Antibody variants against a DUF4031 protein

The target is a small DUF4031 domain-containing protein from Pseudomonadota. The modelled binding site spans two helical stretches and neighbouring loops, mixing alanines and other nonpolar residues with charged ones.

Target sequence: MTVYVDRPRWRLGRMVMCHMAADSIPELHAMAEALGVRRWFQDKPGRPHYDISKATRARAVALGAREVSSRALIEALQRANK

Starting antibody Fv: VH: QVQLQESGPGLVKPSETLSLTCTVSGFSLSNYAGHWVRQAPGKGLEWLGVIGSSGSTDYNTPFTSRLTISVDTSKNQFSLKLSSVTAADTAVYYCARKDAFAFTHWGQGTLVTVSS VL: EIVLTQSPDFQSVTPKEKVTITCRASQSVSKMLHWYQQKPDQSPKLLIKHASELVSGIPSRFSGSGSGTDFTLTINSLEAEDAATYYCQQSIQMPLTFGQGTKLEIK

Here is the predicted structure of the unmutated complex.
């Protein structure tokens, strides 16, 4: 029901990155399709997510992603692991 | 009880700047982006732009040169300034919040009339 | 930008009839299409999200269908209180866009 993004905290080259997760895999992929990042899915058991840039994060927020702490994002991942 | 409330002058002279504030309660602008949408009398809805908690904005193409949206998360307020207004900018202005891609919460709207 | 075209622009309807409103997108919006009801002098009210998900508290006579470019809002048995203007809205791509609206009036 909700897509979450945490704060951009780590660098990859010139980009500052954050995590994107969701309450369900279909919602997560729907946002990723809209952002053009679908093929970069991190299909980790119990931790399905995307790593996204600060610019992509801004687009996600504009499209309806909720801005949360990293703690809240981890809690969302734990719920989605069901 | 999520609420959004628009405030600002209802009358603006042509060529001047339209300025509105949205005050939110029941949620935090550190968690949700703020949106502005307007509706000219008898016309449809027109999305103006959005601001996230970081101050990052996106504006609808016709407004990129005239529109400024800003946010103060500590006051739970975000604002709109539209410069160089004409009669075509007469509209009801709504602030809104999205949830799961859709606009789930709207302010009551405020009519702004651009007139000499 | 994605243009949403609604049909019809206006419809005069009789209570208890089935009403169908369409929305066509100029390019695929997947399921990221939402429907709003707006009564005179009121804010828009979300009815249907993600093409077909009925919002809590909305009467079950409302339903939505479609994916990609072609979407439908259906009111199965119209009530007098459903006289309003209806808008579709896409959320897959910035800028966010609305259809031009469909006004329903009671005969």
């Amino acid at each position: 029901m909700t897509v979450y993004v945490d704060r951009p905290r780590w660098r990859l080259g010139r980009m500052v990155m954050c995590h994107m997760a969701a309450d369900s895999i279909p919602e997560l992929h729907a946002m990723a399709e809209a952002l053009g990042v679908r093929r970069w899915f991190q299909d980790k058991p119990g931790r399905p997510h995307y790593d996204i840039s600060k610019a992509t994060r801004a687009r996600a927020v504009a499209l309806g992603a909720r801005e949360v702490s990293s703690r809240a994002l981890i809690e969302a991942l734990q719920r989605a692991n069901k | 009880q999520v609420q959004l409330q628009e405030s600002g002058p209802g009358l603006v002279k042509p060529s001047e700047t339209l300025s509105l504030t949205c005050t939110v309660s029941g949620f935090s602008l550190s968690n949700y982006a703020g949106h502005w949408v307007r509706q000219a009398p008898g016309k449809g809805l027109e999305w103006l732009g959005v601001i996230g908690s970081s101050g990052s904005t996106d504006y609808n193409t016709p407004f990129t040169s005239r529109l400024t949206i800003s946010v103060d998360t500590s006051k739970n307020q975000f604002s709109l300034k539209l410069s160089s207004v004409t009669a075509a900018d007469t509209a009801v202005y709504y602030c809104a919040r999205k949830d799961a891609f859709a606009f789930t919460h709207w302010g009551q709207g405020t009519l702004v009339t651009v007139s000499s | 930008e994605i243009v949403l075209t609604q049909s019809p622009d206006f419809q005069s309807v009789t209570p208890k009839e089935k009403v169908t409103i369409t929305c066509r997108a100029s390019q695929s919006v997947s399921k990221m299409l939402h429907w709003y009801q707006q009564k005179p002098d009121q804010s828009p009210k979300l009815l249907i999200k993600h093409a077909s998900e009925l919002v809590s508290g909305i009467p079950s006579r409302f339903s939505g269908s479609g994916s990609g470019t072609d979407f439908t809002l259906t009111i199965n048995s119209l009530e007098a209180e459903d006289a309003a203007t209806y808008y579709c809205q896409q959320s897959i791509q910035m800028p966010l866009t609305f259809g031009q609206g469909t006004k329903l009036e009671i005969k």

Residues are numbered sequentially along each chain. Antibody residues are marked heavy or light, and the rest belong to the target. All structures and binding changes here are computed predictions, unconfirmed by measurement.

Q: Heavy Phe101, in CDR-H3, rests against target Ala30 and Met31. What does mutating heavy Phe101 to Leu do?

A: Predicted binding is stronger, and this becomes the current lead. Leucine keeps both contacts and adds packing and a backbone hydrogen bond with Leu63. Heavy His35 now bonds to the Ala62 backbone, and light Ser30 and light Met32 engage Glu33, although heavy Tyr32 loses its hydrogen bond to Arg66 and heavy Lys98 leaves Gly64. The smaller side chain probably lets the surfaces settle together.

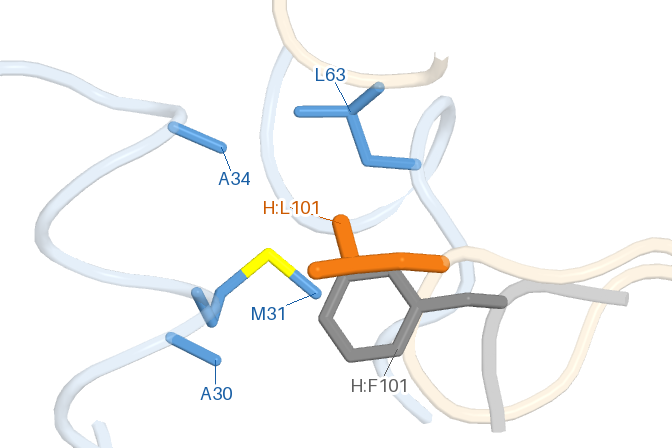
Heavy Phe101 to Leu, with the old side chain gray, the new one orange, and target Ala30, Met31, Ala34 and Leu63 blue. These views use one predicted model apiece and draw its polar contacts as dashes; the text counts only contacts that most of the models share.

Q: Heavy Asn31, in CDR-H1, hydrogen-bonds to the backbone of target Glu67. How does heavy Asn31 to Arg fare?

A: Predicted binding is weaker. The hydrogen bonds survive and light Ile92 gains packing against Ala34, but the new positive charge sits near target Arg66, making repulsion the likely cost.

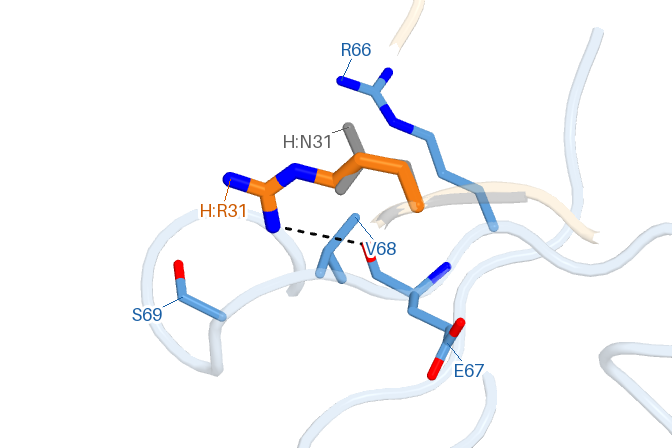
Heavy Asn31 to Arg beside target Arg66 and Glu67.

Q: Light Ile92, in CDR-L3, only grazes target Ala34. What about light Ile92 to Trp?

A: This gives much weaker predicted binding. Tryptophan lies against Glu33 and Ala34, while light Met32 loses contact with Glu33. Despite its added contact, the ring may be too bulky to fit comfortably among its neighbours.

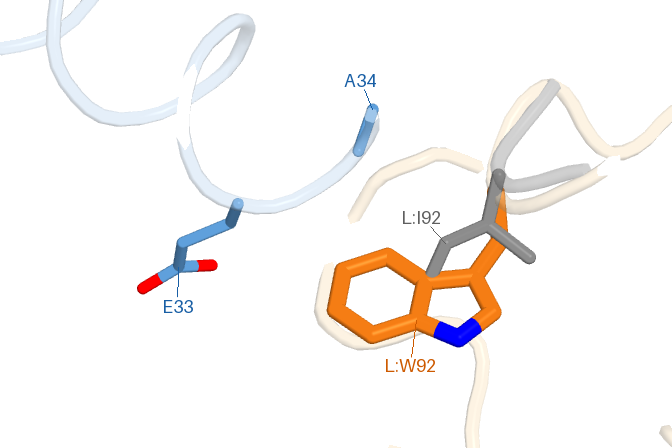
Light Ile92 to Trp with target Glu33 and Ala34.

Q: Heavy Ser53, in CDR-H2, hydrogen-bonds to target Glu67. What follows from heavy Ser53 to Phe?

A: Binding is predicted to be much weaker, and the antibody cannot be placed reliably. A plausible cause is trading a small hydrogen-bond donor for a large nonpolar ring beside a carboxylate.

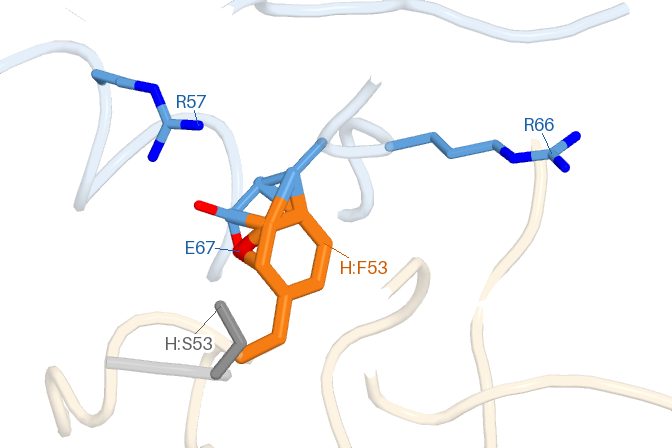
Heavy Ser53 to Phe with target Arg57, Arg66 and Glu67.

Q: Heavy Lys98, in CDR-H3, leans on target Leu63. What happens with heavy Lys98 to Ala?

A: The result is weaker predicted binding. Alanine merely brushes Ala62, Leu63 and Gly64, suggesting that lysine's long hydrocarbon stem supplies useful packing.

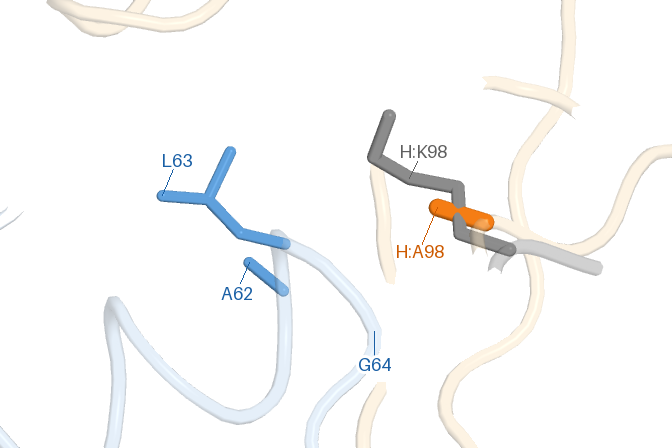
Heavy Lys98 to Ala near target Ala62, Leu63 and Gly64.

Q: This round pairs heavy Ser30 to Thr, in CDR-H1, with light Ile92 to Val. The old residues make faint contact with target Glu67 and Ala34, respectively. How does the pair do?

A: Together they make predicted binding weaker. Threonine still skims Glu67, and valine skims Ala34 and Arg59. These contacts do not explain the loss, and neither mutation can be singled out.

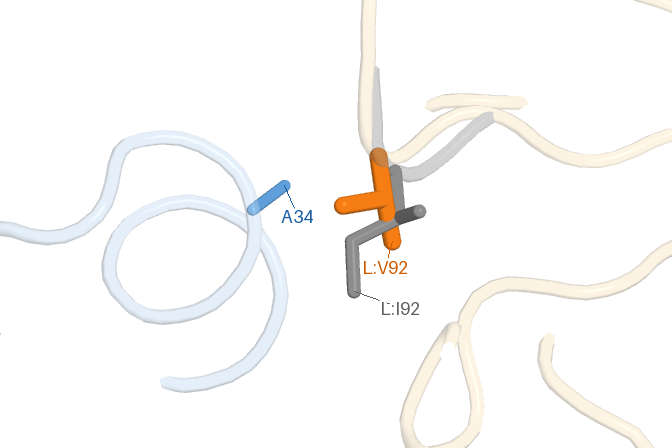
Light Ile92 to Val beside target Ala34.

Q: Light Ser91, in CDR-L3, just reaches target Ala34 and Leu63. What does light Ser91 to Ile bring?

A: Predicted binding is far weaker, with no dependable model of the complex. This position may lack room for a larger, branched side chain.

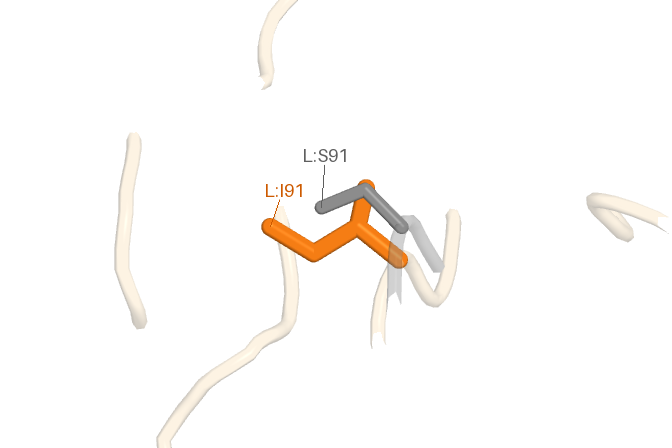
Light Ser91 to Ile, with no target residue near enough to draw.

Q: Light Ser30, in CDR-L1, hydrogen-bonds to target Glu33. What is the effect of light Ser30 to Asn?

A: Predicted binding comes out weaker. The hydrogen bond disappears, leaving a glancing contact. Asparagine can also donate hydrogen bonds, but its geometry apparently suits this glutamate less well.

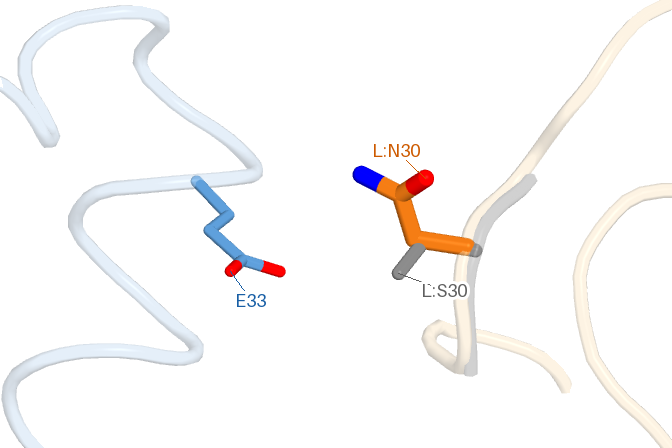
Light Ser30 to Asn beside target Glu33.

Q: The current lead still carries only the heavy Leu101 mutation. Its light Met32, in CDR-L1, lies against target Ala30 and Glu33. What about light Met32 to Ile?

A: Predicted binding is stronger, so the mutation is kept. Isoleucine sits against Ala34, and light Ile92 also closes onto that alanine. A shorter, less flexible side chain may fit this helix more snugly.

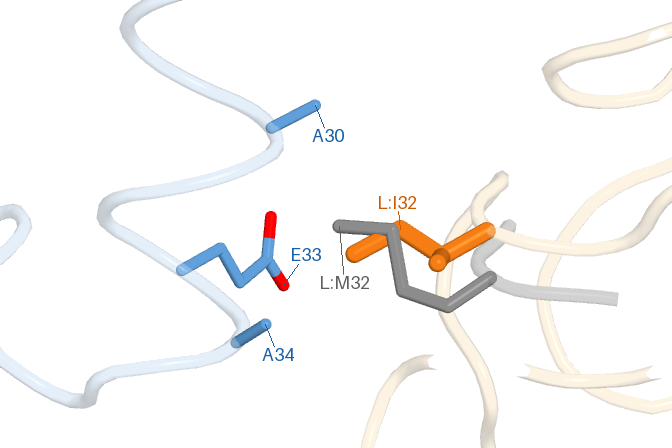
Light Met32 to Ile with target Ala30, Glu33 and Ala34.

Q: Heavy Val50, in CDR-H2, contacts target Ala62. How does heavy Val50 to Met compare?

A: It has much weaker predicted binding and an uncertain placement. Valine probably fills the available space already, leaving none for a longer chain.

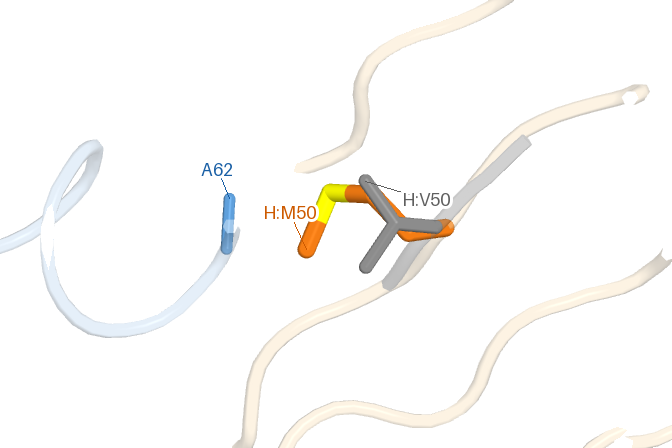
Heavy Val50 to Met beside target Ala62.

Q: Light Met94, in CDR-L3, nestles against target Ala62 and Leu63. What does light Met94 to Glu do?

A: Predicted binding becomes far weaker, and no trustworthy arrangement emerges. Pressing a carboxylate against this nonpolar patch would likely strip away its water without offering a partner in return.

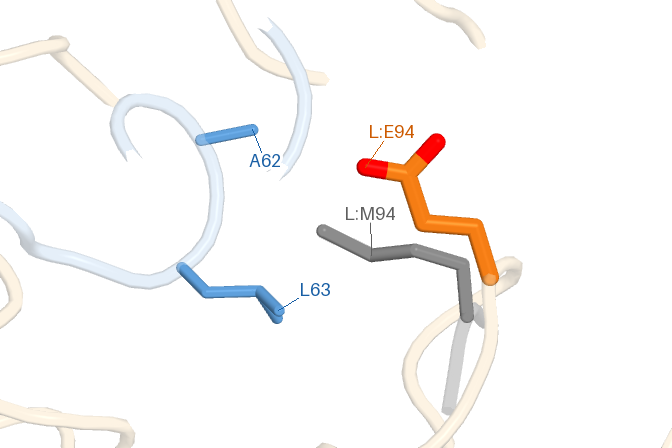
Light Met94 to Glu with target Ala62 and Leu63.

Q: This round combines heavy Gly52 to Thr, in CDR-H2, with light Glu53 to Thr, in CDR-L2. Neither old residue consistently touches the target. What happens?

A: The pair gives stronger predicted binding, and both join the current lead. Heavy Thr52 packs against Val61 and Ala62, while light Thr53 still makes no lasting contact. Light Lys49, in the framework, gains a salt bridge with Glu27, and light Ser30 adds packing against Glu33. The heavy mutation may fill a gap, and removing the light chain's negative charge may favor the salt bridge, but their contributions cannot be separated.

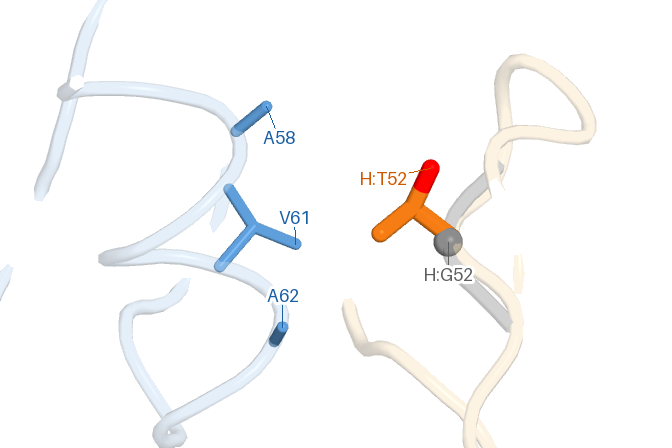
Heavy Gly52 to Thr with target Ala58, Val61 and Ala62.

Q: Heavy Ala100, in CDR-H3, shares a backbone hydrogen bond with target Gly64. What comes of heavy Ala100 to Ser?

A: Predicted binding is about the same, and the current lead keeps alanine. Serine preserves the backbone bond and adds a hydrogen bond to Glu27, which perhaps only repays the bonds lost with water.

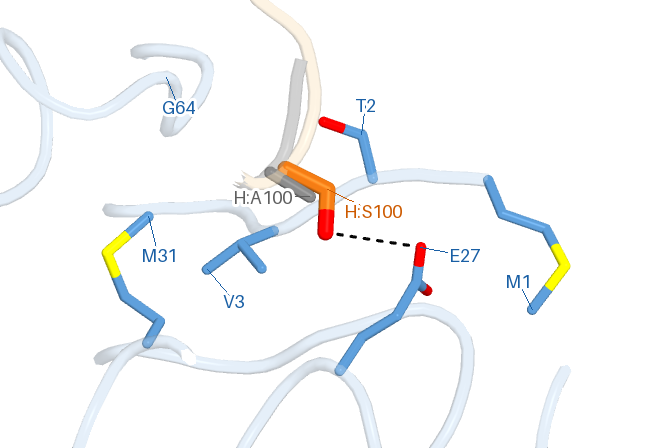
Heavy Ala100 to Ser with target Val3, Glu27, Met31 and Gly64.

Q: Heavy Lys98 still rests on target Leu63. How does heavy Lys98 to Asp fare?

A: Much weaker binding is predicted. Yet aspartate contacts Leu63 and Gly64 and bonds to the Gly64 backbone, while light Ile32 gains contact with Ala30. The contacts do not explain the drop. Since the loss with alanine is milder, a negative charge may be poorly tolerated here.

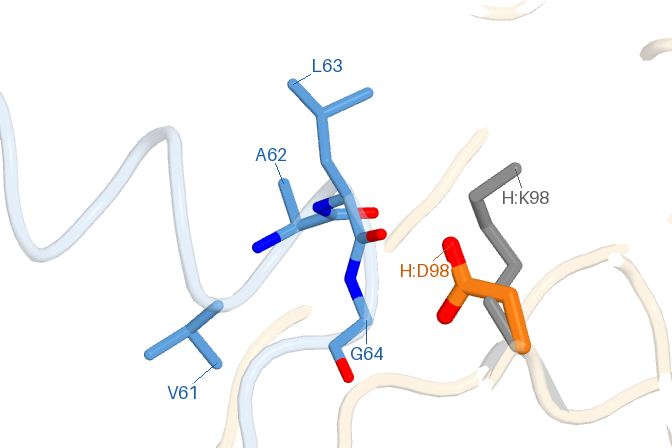
Heavy Lys98 to Asp with target Val61, Ala62, Leu63 and Gly64.

Q: Heavy Ala33, in CDR-H1, sits against target Val61. What about heavy Ala33 to Lys?

A: Predicted binding is far weaker, and the complex cannot be modelled with confidence. A long, charged side chain probably cannot fit where a methyl group meets valine.

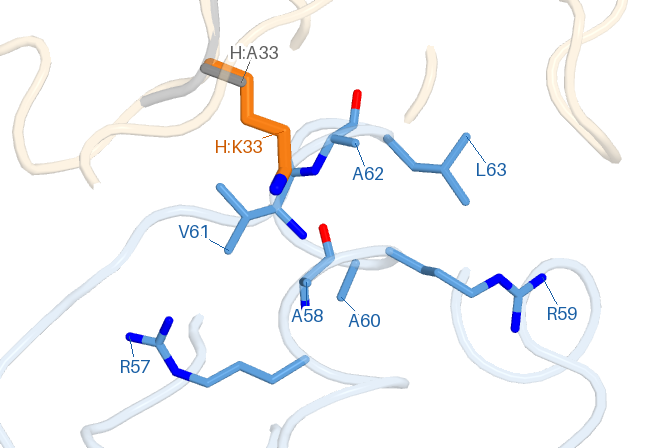
Heavy Ala33 to Lys, laid onto the earlier design's pose, with target Arg57 through Leu63.

Q: Heavy Ala100 retains its backbone bond to target Gly64. What does heavy Ala100 to Pro change?

A: It makes predicted binding weaker. Proline meets Val3 and light His50 gains contact with Ala30, but the Gly64 bond is gone. Proline has no backbone NH to donate, which may explain why it fares worse than alanine or serine.

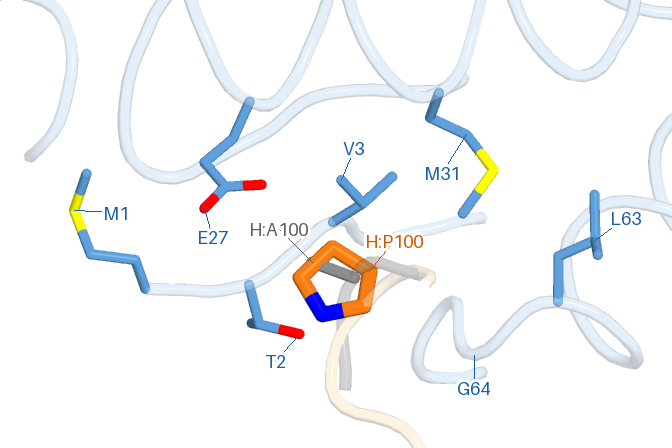
Heavy Ala100 to Pro with target Val3, Glu27, Leu63 and Gly64.

The best design overall carries heavy Gly52 to Thr, heavy Phe101 to Leu, light Met32 to Ile and light Glu53 to Thr. Its predicted binding is much stronger than that of the starting antibody, and its interface is modelled with confidence.

Final antibody Fv: VH: QVQLQESGPGLVKPSETLSLTCTVSGFSLSNYAGHWVRQAPGKGLEWLGVITSSGSTDYNTPFTSRLTISVDTSKNQFSLKLSSVTAADTAVYYCARKDALAFTHWGQGTLVTVSS VL: EIVLTQSPDFQSVTPKEKVTITCRASQSVSKILHWYQQKPDQSPKLLIKHASTLVSGIPSRFSGSGSGTDFTLTINSLEAEDAATYYCQQSIQMPLTFGQGTKLEIK

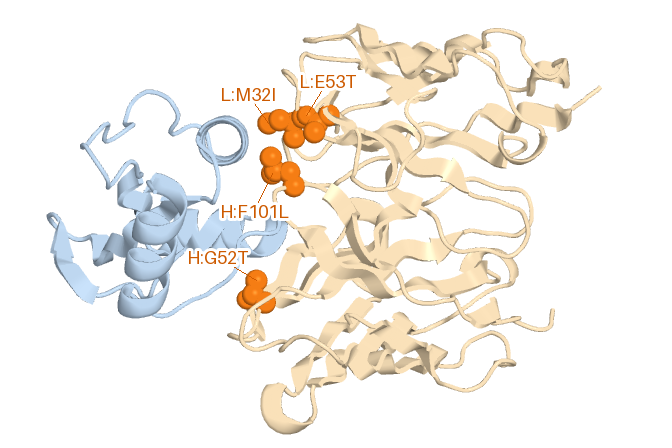
The final complex, with the target pale blue, the antibody pale orange, and side chains that differ from the start as orange spheres.

For this target, the predictions favor closely fitted nonpolar contacts. Heavy Ala33, heavy Val50, heavy Thr52 and light Met94 cover target Val61 through Leu63. Heavy Leu101 bridges the two helices, while light Ile32 and light Ile92 meet Ala34. At heavy position 98, lysine is preferred to a short or acidic residue.

They also favor precise polar contacts: heavy Ser53 with Glu67, light Ser30 with Glu33, and heavy Asn31 with the Glu67 backbone. The best design adds the salt bridge from light Lys49 to Glu27 and keeps the CDR-H3 backbone bonded to Leu63 and Gly64, with alanine or serine suiting heavy position 100.

The predictions argue against proline at that position, positive charge beside target Arg66, and negative charge against Ala62 and Leu63. They likewise disfavor extra bulk at heavy positions 33, 50 and 53 and light positions 91 and 92.